# Shaping a nanobody against ribosomal protein bL21

Let's begin with an arginine. It sits on a strand of our target, offering a positive charge to pair with and a long side chain to lean against. The target is bL21, a protein of the large ribosomal subunit of Granulibacter bethesdensis, and our binder is a nanobody.

Here is the target: MFAVIRTGGKQYRVTPNAVLKVEKLEAEPGSTITFTDVLAVGGEGNLTIGAPVVAGASVTATVIAQDRLDKIVVFKKRRRQNSRRKNGHRQHVTVLRVGDIVAA

And here is the starting binder: EVQLQASGGGLVQAGGSLRLSCAASGRTSRIIVMAWFRQAPGKEREFVTAIITADGFTSYTDSVKGRFTISRDNAKNTVYLEMNSLKPEDTAVYYCATALLGEVIYMDNGEDYNYWGQGTQVTVSS

Backbone model:
């Protein structure tokens, strides 16, 4: 079973236990988030497409990290030696582990 | 870049136990998932188990649940696979793998793993 969710202006195809990097969400590591912007649910030859969302469907996820994946170490000697300053800037991200997918 | 060194394989009788280890070195701070896969002769490589570095969540393929245990030593960036009640069908080369970055990591999909160890042979005789 899989779902397509929308968060932070992007769409993600997810399955249970997948690890997902999304635009930053306001939640503490260890907490559970429920996504209701489920655009599709499918698997085993079945596919339900939302118009725009699949009513009653949801995806839960556990927050496993916030803003940790890039560049924290860089501030030891900031500015002098790192990357291009233009498009190398960090994304603020939340790392999630997908839990249950509930089809409506 | 990450280097992985797997060890601990060998020959064991059915019902026996082995402990595999996989040490990660290099740029290990960005490792998100560490996993074991295995490949038997003439078969495709298959997922065995994985652990998420941040929260210790573990996942196992059904055929090894209750017999195999994955664990991790964060200080050493090393994962272990404790294999108990071994069966001849567990005979395979066991590979460790790590996944660092991406939009999505499916833990049981080998294509999502960025770095792979050389493998260690496990042979279970009847």
């Amino acid at each position: 079973m899989f779902a397509v969710i929308r968060t932070g202006g992007k769409q993600y195809r997810v399955t249970p236990n997948a690890v997902l990097k999304v635009e930053k969400l306001e939640a503490e590591p260890g907490s559970t988030i429920t996504f209701t912007d489920v655009l599709a649910v499918g698997g085993e030859g079945n596919l339900t497409i939302g118009a725009p969302v699949v009513a009653g469907a949801s995806v839960t996820a556990t927050v496993i990290a916030q803003d940790r994946l890039d560049k924290i170490v860089v501030f030891k000697k900031r500015r002098r030696q790192n990357s291009r300053r233009k498009n190398g800037h960090r994304q603020h991200v939340t790392v999630l582990r997908v839990g249950d997918i509930v089809a409506a | 870049e990450v280097q992985l060194q797997a060890s601990g394989g060998g020959l064991v009788q059915a019902g026996g136990s082995l402990r595999l280890s996989c040490a990660a070195s290099g740029r290990t701070s960005r490792i998100i998932v560490m996993a074991w896969f295995r490949q038997a002769p003439g078969k495709e490589r298959e997922f065995v188990t994985a652990i998420i570095t941040a929260d210790g969540f573990t996942s196992y393929t059904d055929s090894v649940k209750g017999r195999f245990t994955i664990s991790r030593d964060n200080a050493k960036n090393t994962v272990y696979l404790e294999m108990n009640s071994l069966k001849p069908e567990d005979t395979a080369v066991y590979y460790c793998a790590t996944a660092l970055l991406g939009e999505v990591i499916y833990m049981d999909n080998g294509e999502d793993y960025n770095y792979w160890g050389q493998g260690t042979q496990v042979t279970v005789s009847s």

Numbering runs sequentially along each chain, with no antibody scheme. Our arginine is target R97, met by I52, D55 and F57 in the binder's CDR2 loop. Meanwhile, E103 and I105 in CDR3 make backbone hydrogen bonds with target K21 and V19, respectively.

Every structure and outcome here is a computed prediction, untested by experiment. Each variant adds mutations to the best binder so far, which I call the template.

## 1. D55->E + Y106->T

For this variant, predicted binding probably stays about the same. The longer E55 keeps the salt bridge to target R97. In CDR3, T106 gives up tyrosine's hydrogen bond to the target R13 backbone and its packing against target T15 and A18. New contacts may compensate, including a salt bridge from binder E103 to target K10. We keep the starting template.

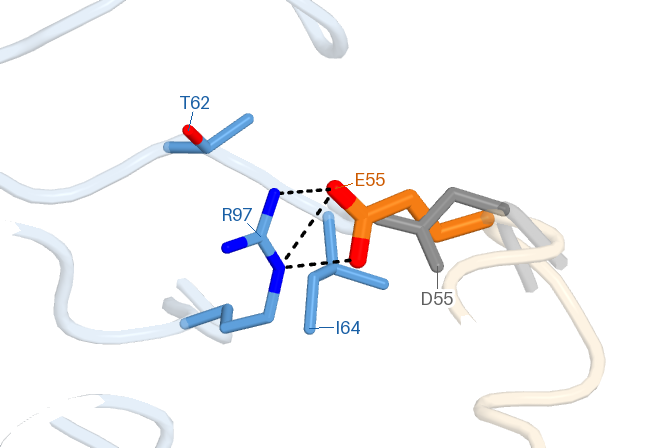
D55->E near target T62, I64 and R97, with the old side chain gray, the new one orange and target residues blue. In every panel, a dashed line is a polar contact in that particular model; the text goes by what most predictions agree on, which may be fewer bonds.

## 2. I52->T + G102->S

With these mutations, the interface is predicted to bind better. The smaller T52 only grazes target V19 and R97, where isoleucine packs, and position 102 still just brushes target K21. Elsewhere, binder A54 gains contact with target I64, and binder M107 with target R97, so perhaps the loops settle more comfortably. This becomes the template.

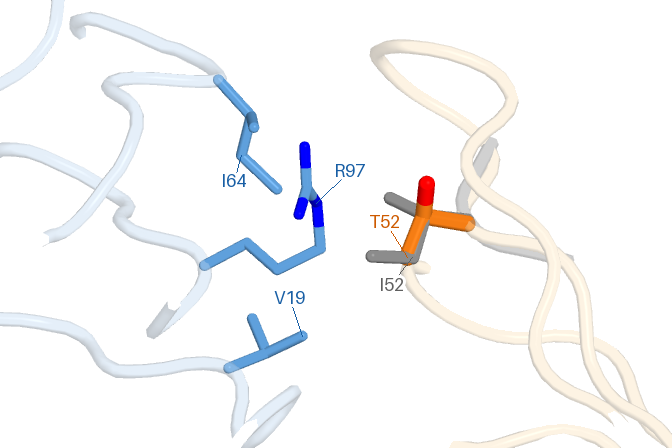
I52->T beside target V19, I64 and R97.

## 3. I32->L + S102->W

Carrying this pair, the binder is predicted to be greatly impaired relative to the template. Before and after, position 32 in CDR1 skims target V19 and V95, and position 102 skims target K21, so their contacts explain little. Binder L101 does lose its packing against target V95, which suggests an indirect disturbance. We keep neither mutation.

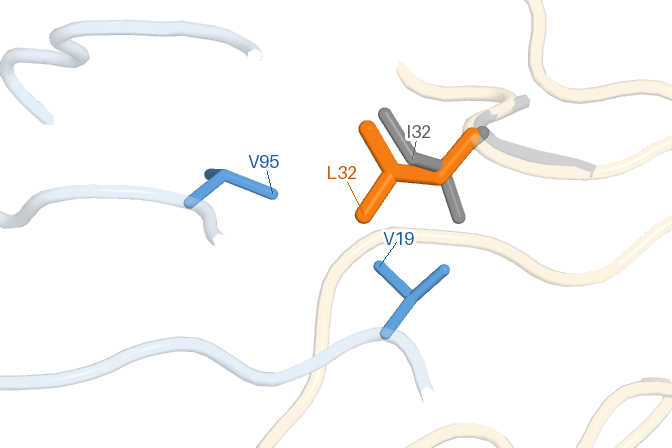
I32->L beside target V19 and V95.

## 4. A54->V + I105->H

Modelled binding here is likely far worse than the template's, and the binder has no reliable placement. In the template, A54 rests against target I64, while I105 both hydrogen-bonds to and packs against target V19. Valine may crowd the first spot, or polar histidine may suit the second poorly. The template stands.

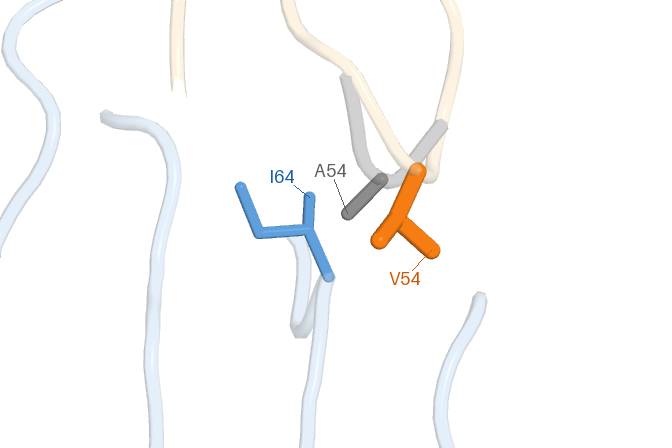
A54->V near target I64, with the variant laid onto the template's pose.

## 5. D55->N + Y106->A

The computed verdict on this pair is sharply reduced binding, with no dependable pose. Asparagine removes the charge that pairs with target R97, and alanine removes the ring lying against target T15 and A18. Since variant 1 tolerates losing that ring, I suspect the charge, though nothing isolates it. We drop both.

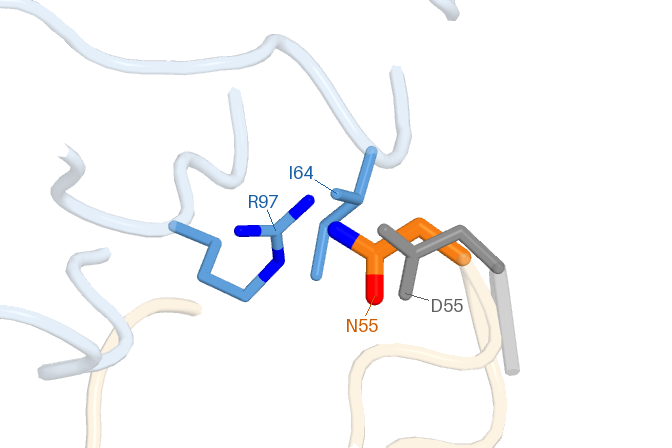
D55->N near target I64 and R97, overlaid on the template's pose.

## 6. V33->I + F57->Y

For this variant, modelled binding probably deteriorates. Yet I33 in CDR1 packs against target V19, which valine hardly reaches, and Y57 adds a hydrogen bond to target N17 while still lying against it and target R97. The contacts don't explain the loss, although taking a hydroxyl out of water can cost more than its new bond repays. The template stays.

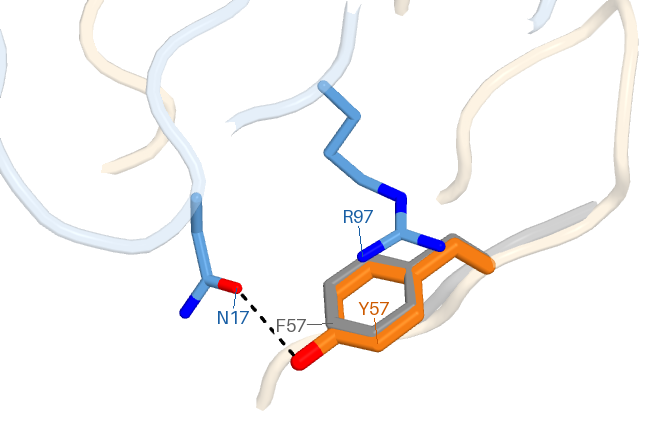
F57->Y beside target N17 and R97.

## 7. D55->K + L101->T + Y106->R

With these three, the interface is expected to bind far worse, and no clear pose emerges. Lysine puts a positive charge where the template pairs with target R97, plausibly causing repulsion. We also remove the leucine against target K21 and V95 and the tyrosine against target T15 and A18, so blame may be shared. None carries forward.

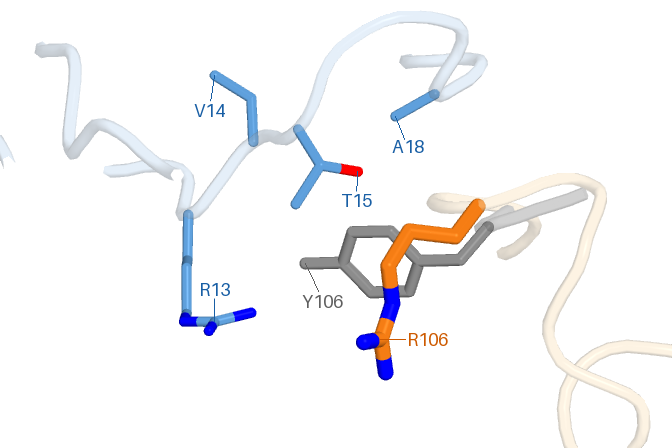
Y106->R near target R13, V14, T15 and A18, overlaid on the template's pose.

## 8. V33->I + S59->N + S102->R

Carrying this trio, the binder improves on the template in predicted binding. I33 again packs against target V19, N59 turns a glancing contact with target N17 into a hydrogen bond, and R102 only brushes target L20 and K21. We cannot divide the credit, but I33's presence here makes Y57 the likelier culprit in variant 6. All three enter the template.

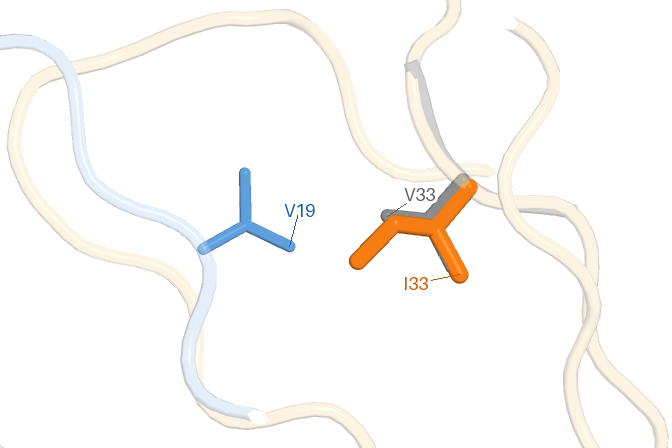
V33->I beside target V19.

## 9. F57->Q + R102->K + V104->P

Computed binding for this set likely falls far below the template's, and the pose is uncertain. Glutamine replaces the ring against target N17 and R97, while proline replaces the valine against target L20 and may distort the hydrogen-bonded CDR3 backbone. K102 keeps its charge, but we cannot assume it is harmless. We retain the template.

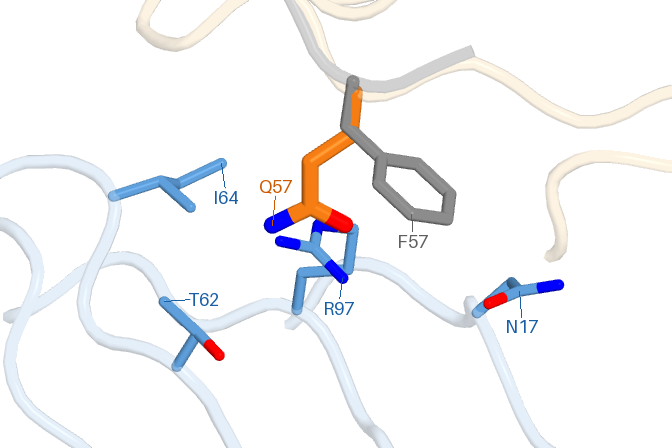
F57->Q near target N17, T62, I64 and R97, overlaid on the template's pose.

## 10. R102->L + V104->W

The verdict on these two is much weaker predicted binding, without a trustworthy placement. In the template, R102 makes only light contact, whereas V104 sits against target L20. Tryptophan may simply be too large there, although the lost charge at 102 could also matter. Neither is kept.

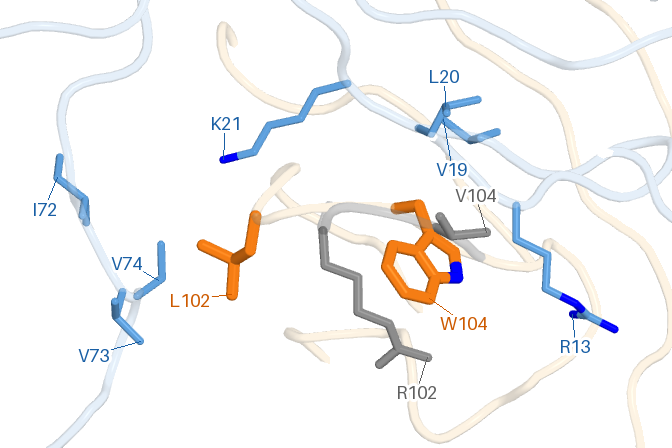
V104->W + R102->L among target residues including V19, L20 and K21.

## 11. D55->E + L101->Q + R102->K

For this variant, predicted binding probably deteriorates severely, and the binder finds no convincing pose. E55 is tolerated in variant 1, which shifts suspicion toward CDR3. Polar glutamine may be a poor substitute for leucine against target V95 and K21, and K102 remains a possible contributor. The template is unchanged.

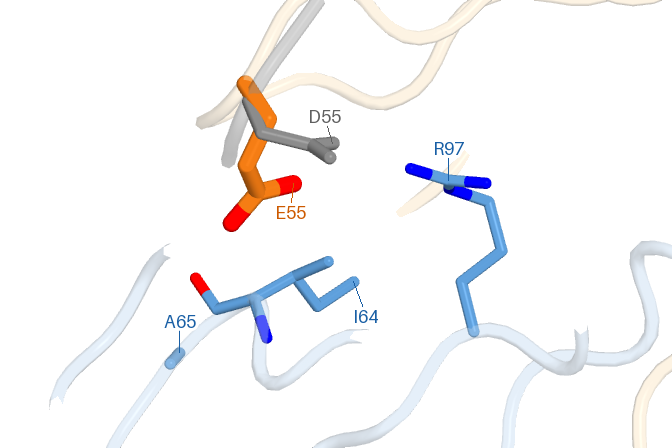
D55->E near target I64, A65 and R97, overlaid on the template's pose.

## 12. E103->G + I105->F

With this pair, the modelled interface binds far worse. Both backbone hydrogen bonds survive, and F105 even packs against target V19. But glycine loses the salt bridge to target K10 and the contact with target Y12. Binder I33, N59 and L101 also lose their holds on target V19, N17 and V95, respectively, suggesting a wider shift. We discard the pair.

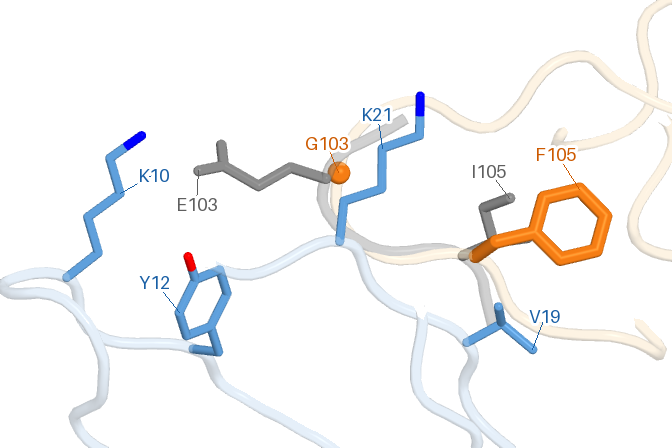
E103->G + I105->F beside target K10, Y12, V19 and K21.

## 13. I33->D + R102->K + E103->T

Carrying these mutations, the binder is expected to bind much more weakly than the template, and its position is unresolved. Aspartate brings a charge to the spot facing hydrophobic target V19, while threonine removes the charge paired with target K10. Either could be costly, and K102's effect is again inseparable. We keep the template.

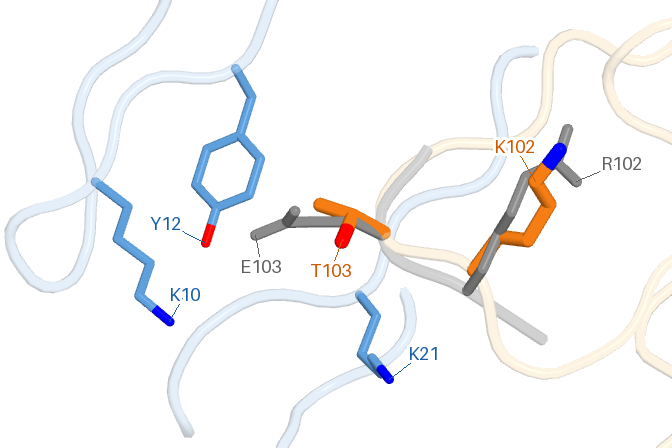
E103->T + R102->K with target K10, Y12 and K21.

## 14. V104->I + I105->M

Predicted binding for this pair is likely far poorer than the template's. Locally, little changes: I104 still meets target L20, and M105 keeps the backbone bond to target V19. However, binder L101 leaves target V95 for target V19, L20 and K21, while binder I33 loses its packing and N59 its hydrogen bond. Even conservative mutations here seem able to reseat the binder. Both are dropped.

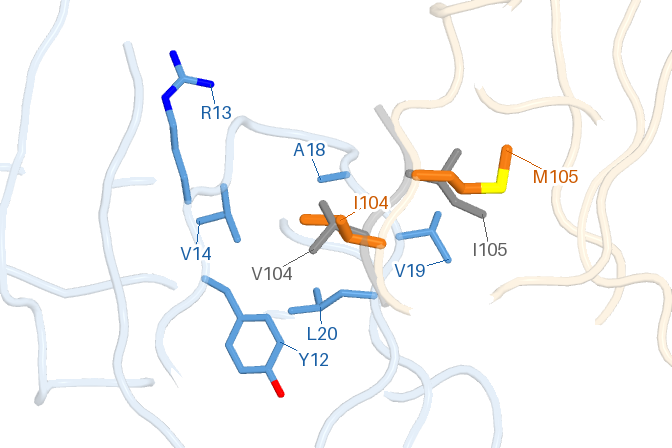
V104->I + I105->M among target residues including Y12, V19 and L20.

## 15. A54->L + F57->M

The modelled verdict here is greatly reduced binding. Despite its size, L54 only skims target I64 and A65, where alanine packs against the former. M57 keeps contact with target R97 but loses target N17, and binder M107 comes off target R97. This patch may prefer a small residue and a flat ring, and the template keeps both.

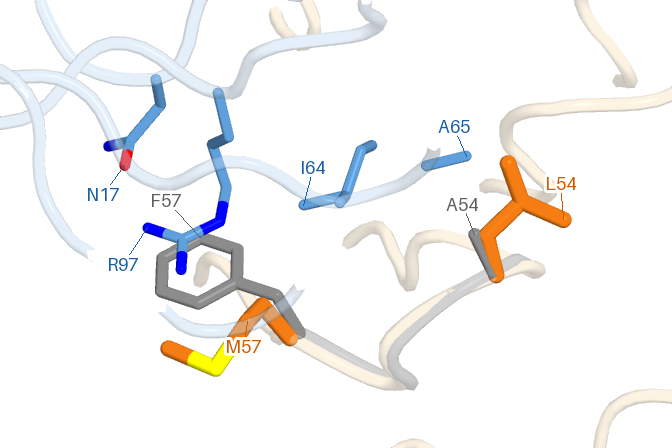
F57->M + A54->L beside target N17, I64, A65 and R97.

## 16. N59->S + R102->G + E103->G

For this variant, computed binding probably drops steeply. S59 loses the hydrogen bond to target N17. G103 loses its contacts with target K10 and Y12, and this time the backbone bond to target K21 goes too. Adjacent glycines may leave CDR3 too flexible to hold its place. The template stands.

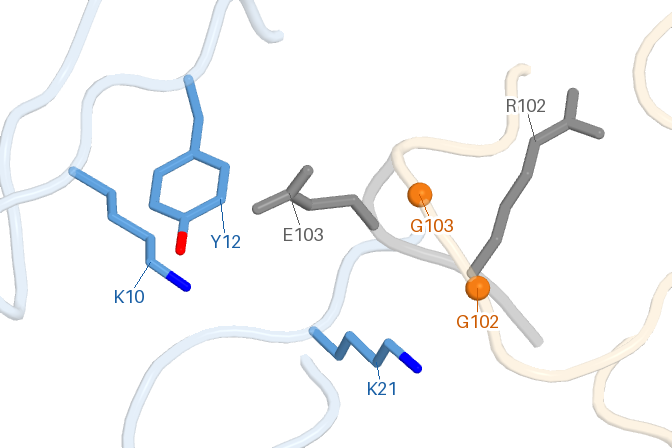
E103->G + R102->G beside target K10, Y12 and K21.

## 17. E103->D + N114->D

With these two, the interface is predicted to bind better. The shorter D103 gives up packing against target Y12 but forms salt bridges with both target K10 and K21, keeping its backbone bond. Binder N59 loses its hydrogen bond, apparently an affordable loss. The paired lysines are a tempting explanation, although D114, with no stable target contact, could help indirectly. This becomes the template.

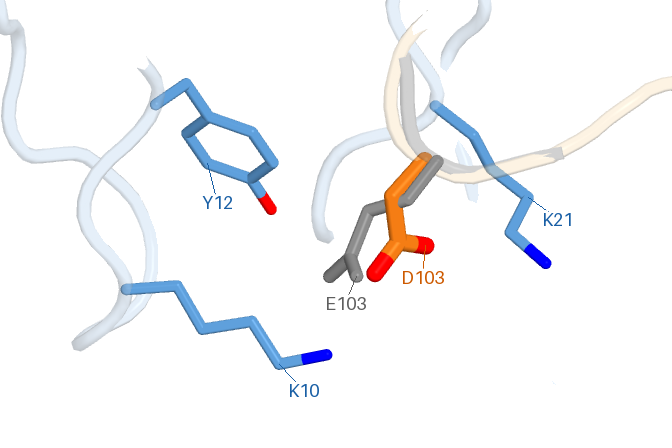
E103->D beside target K10, Y12 and K21.

## 18. R30->P + Y106->F

Carrying this pair, the binder is about level with the template in predicted binding. P30 in CDR1 gives up only faint contacts with target L69 and D70. F106 loses the hydrogen bond to target R13 but lies against target V14, T15 and A18, so the hydroxyl seems dispensable. Elsewhere, binder D103 gains packing while I33 and A54 lose theirs. We stay with the template.

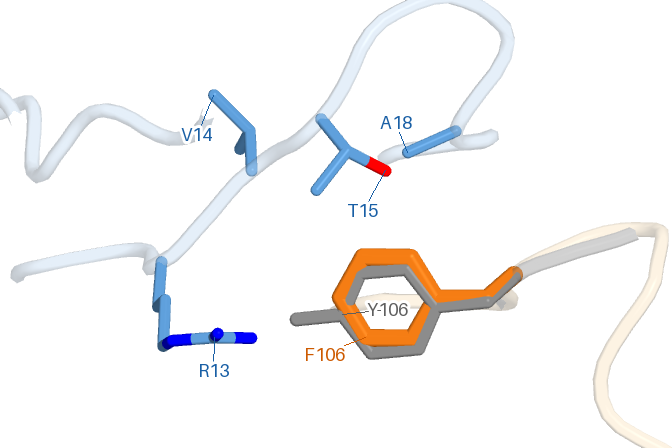
Y106->F beside target R13, V14, T15 and A18.

## 19. T52->Y + L101->E + I105->V

Expected binding for this set is likely far below the template's, with no reliable pose. Glutamate puts a charge where leucine meets target K21, L69 and V95, the latter two hydrophobic. Tyrosine may crowd the space near target V19 and R97, and valine trims the side chain at 105. We cannot separate these effects, and keep none of the mutations.

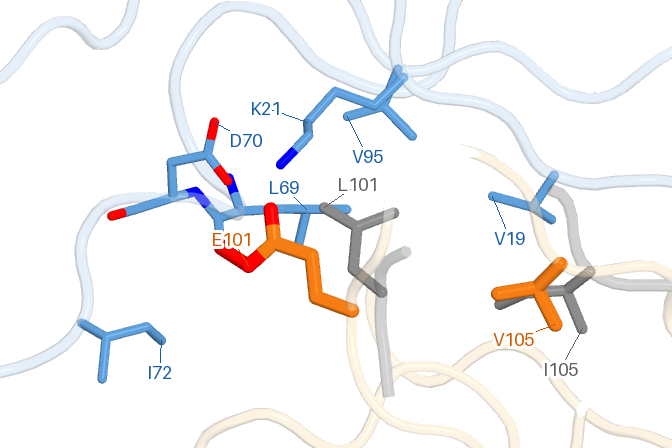
L101->E + I105->V with target residues including V19, K21, L69 and V95.

## What this target wants

The best design is variant 17, whose predicted binding is far better than the starting binder's, with a confidently modelled interface. Altogether it carries V33->I + I52->T + S59->N + G102->R + E103->D + N114->D.

Here is its sequence: EVQLQASGGGLVQAGGSLRLSCAASGRTSRIIIMAWFRQAPGKEREFVTAITTADGFTNYTDSVKGRFTISRDNAKNTVYLEMNSLKPEDTAVYYCATALLRDVIYMDNGEDYDYWGQGTQVTVSS

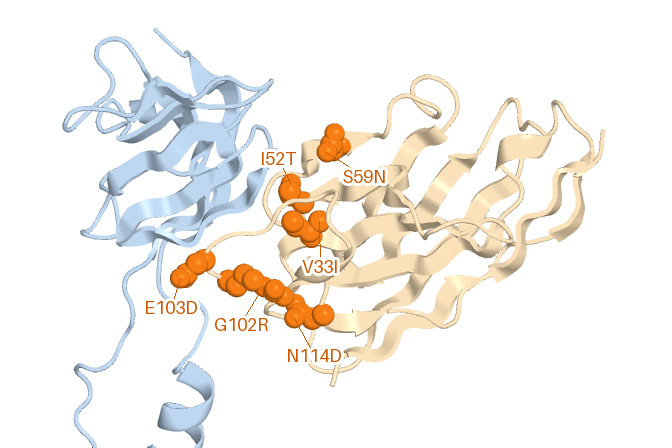
The final complex, with the target pale blue, the binder pale orange and side chains that differ from the start as orange spheres.

So what do the predictions favor? First, acids facing the target's positive charges: binder D55 at target R97, where glutamate also appears acceptable, and binder D103 at target K10 and K21. Second, a CDR3 backbone that bonds through positions 103 and 105 to target K21 and V19.

Third, they favor closely fitted nonpolar side chains. Binder I32 and L101 meet target V95, binder I33 meets target V19, and binder V104 meets target Y12 and L20. In CDR2, small A54 suits target I64, and the F57 ring covers target N17 and R97. Binder Y106 and M107 extend the interface, with some freedom at 106.

Because the mutations come in groups, the warnings are inferences. The predictions argue against removing either acid, making 33 or 101 polar, enlarging 54, or replacing F57, V104 or I105. For this target, they favor keeping the charges paired and the packing snug, without extra bulk.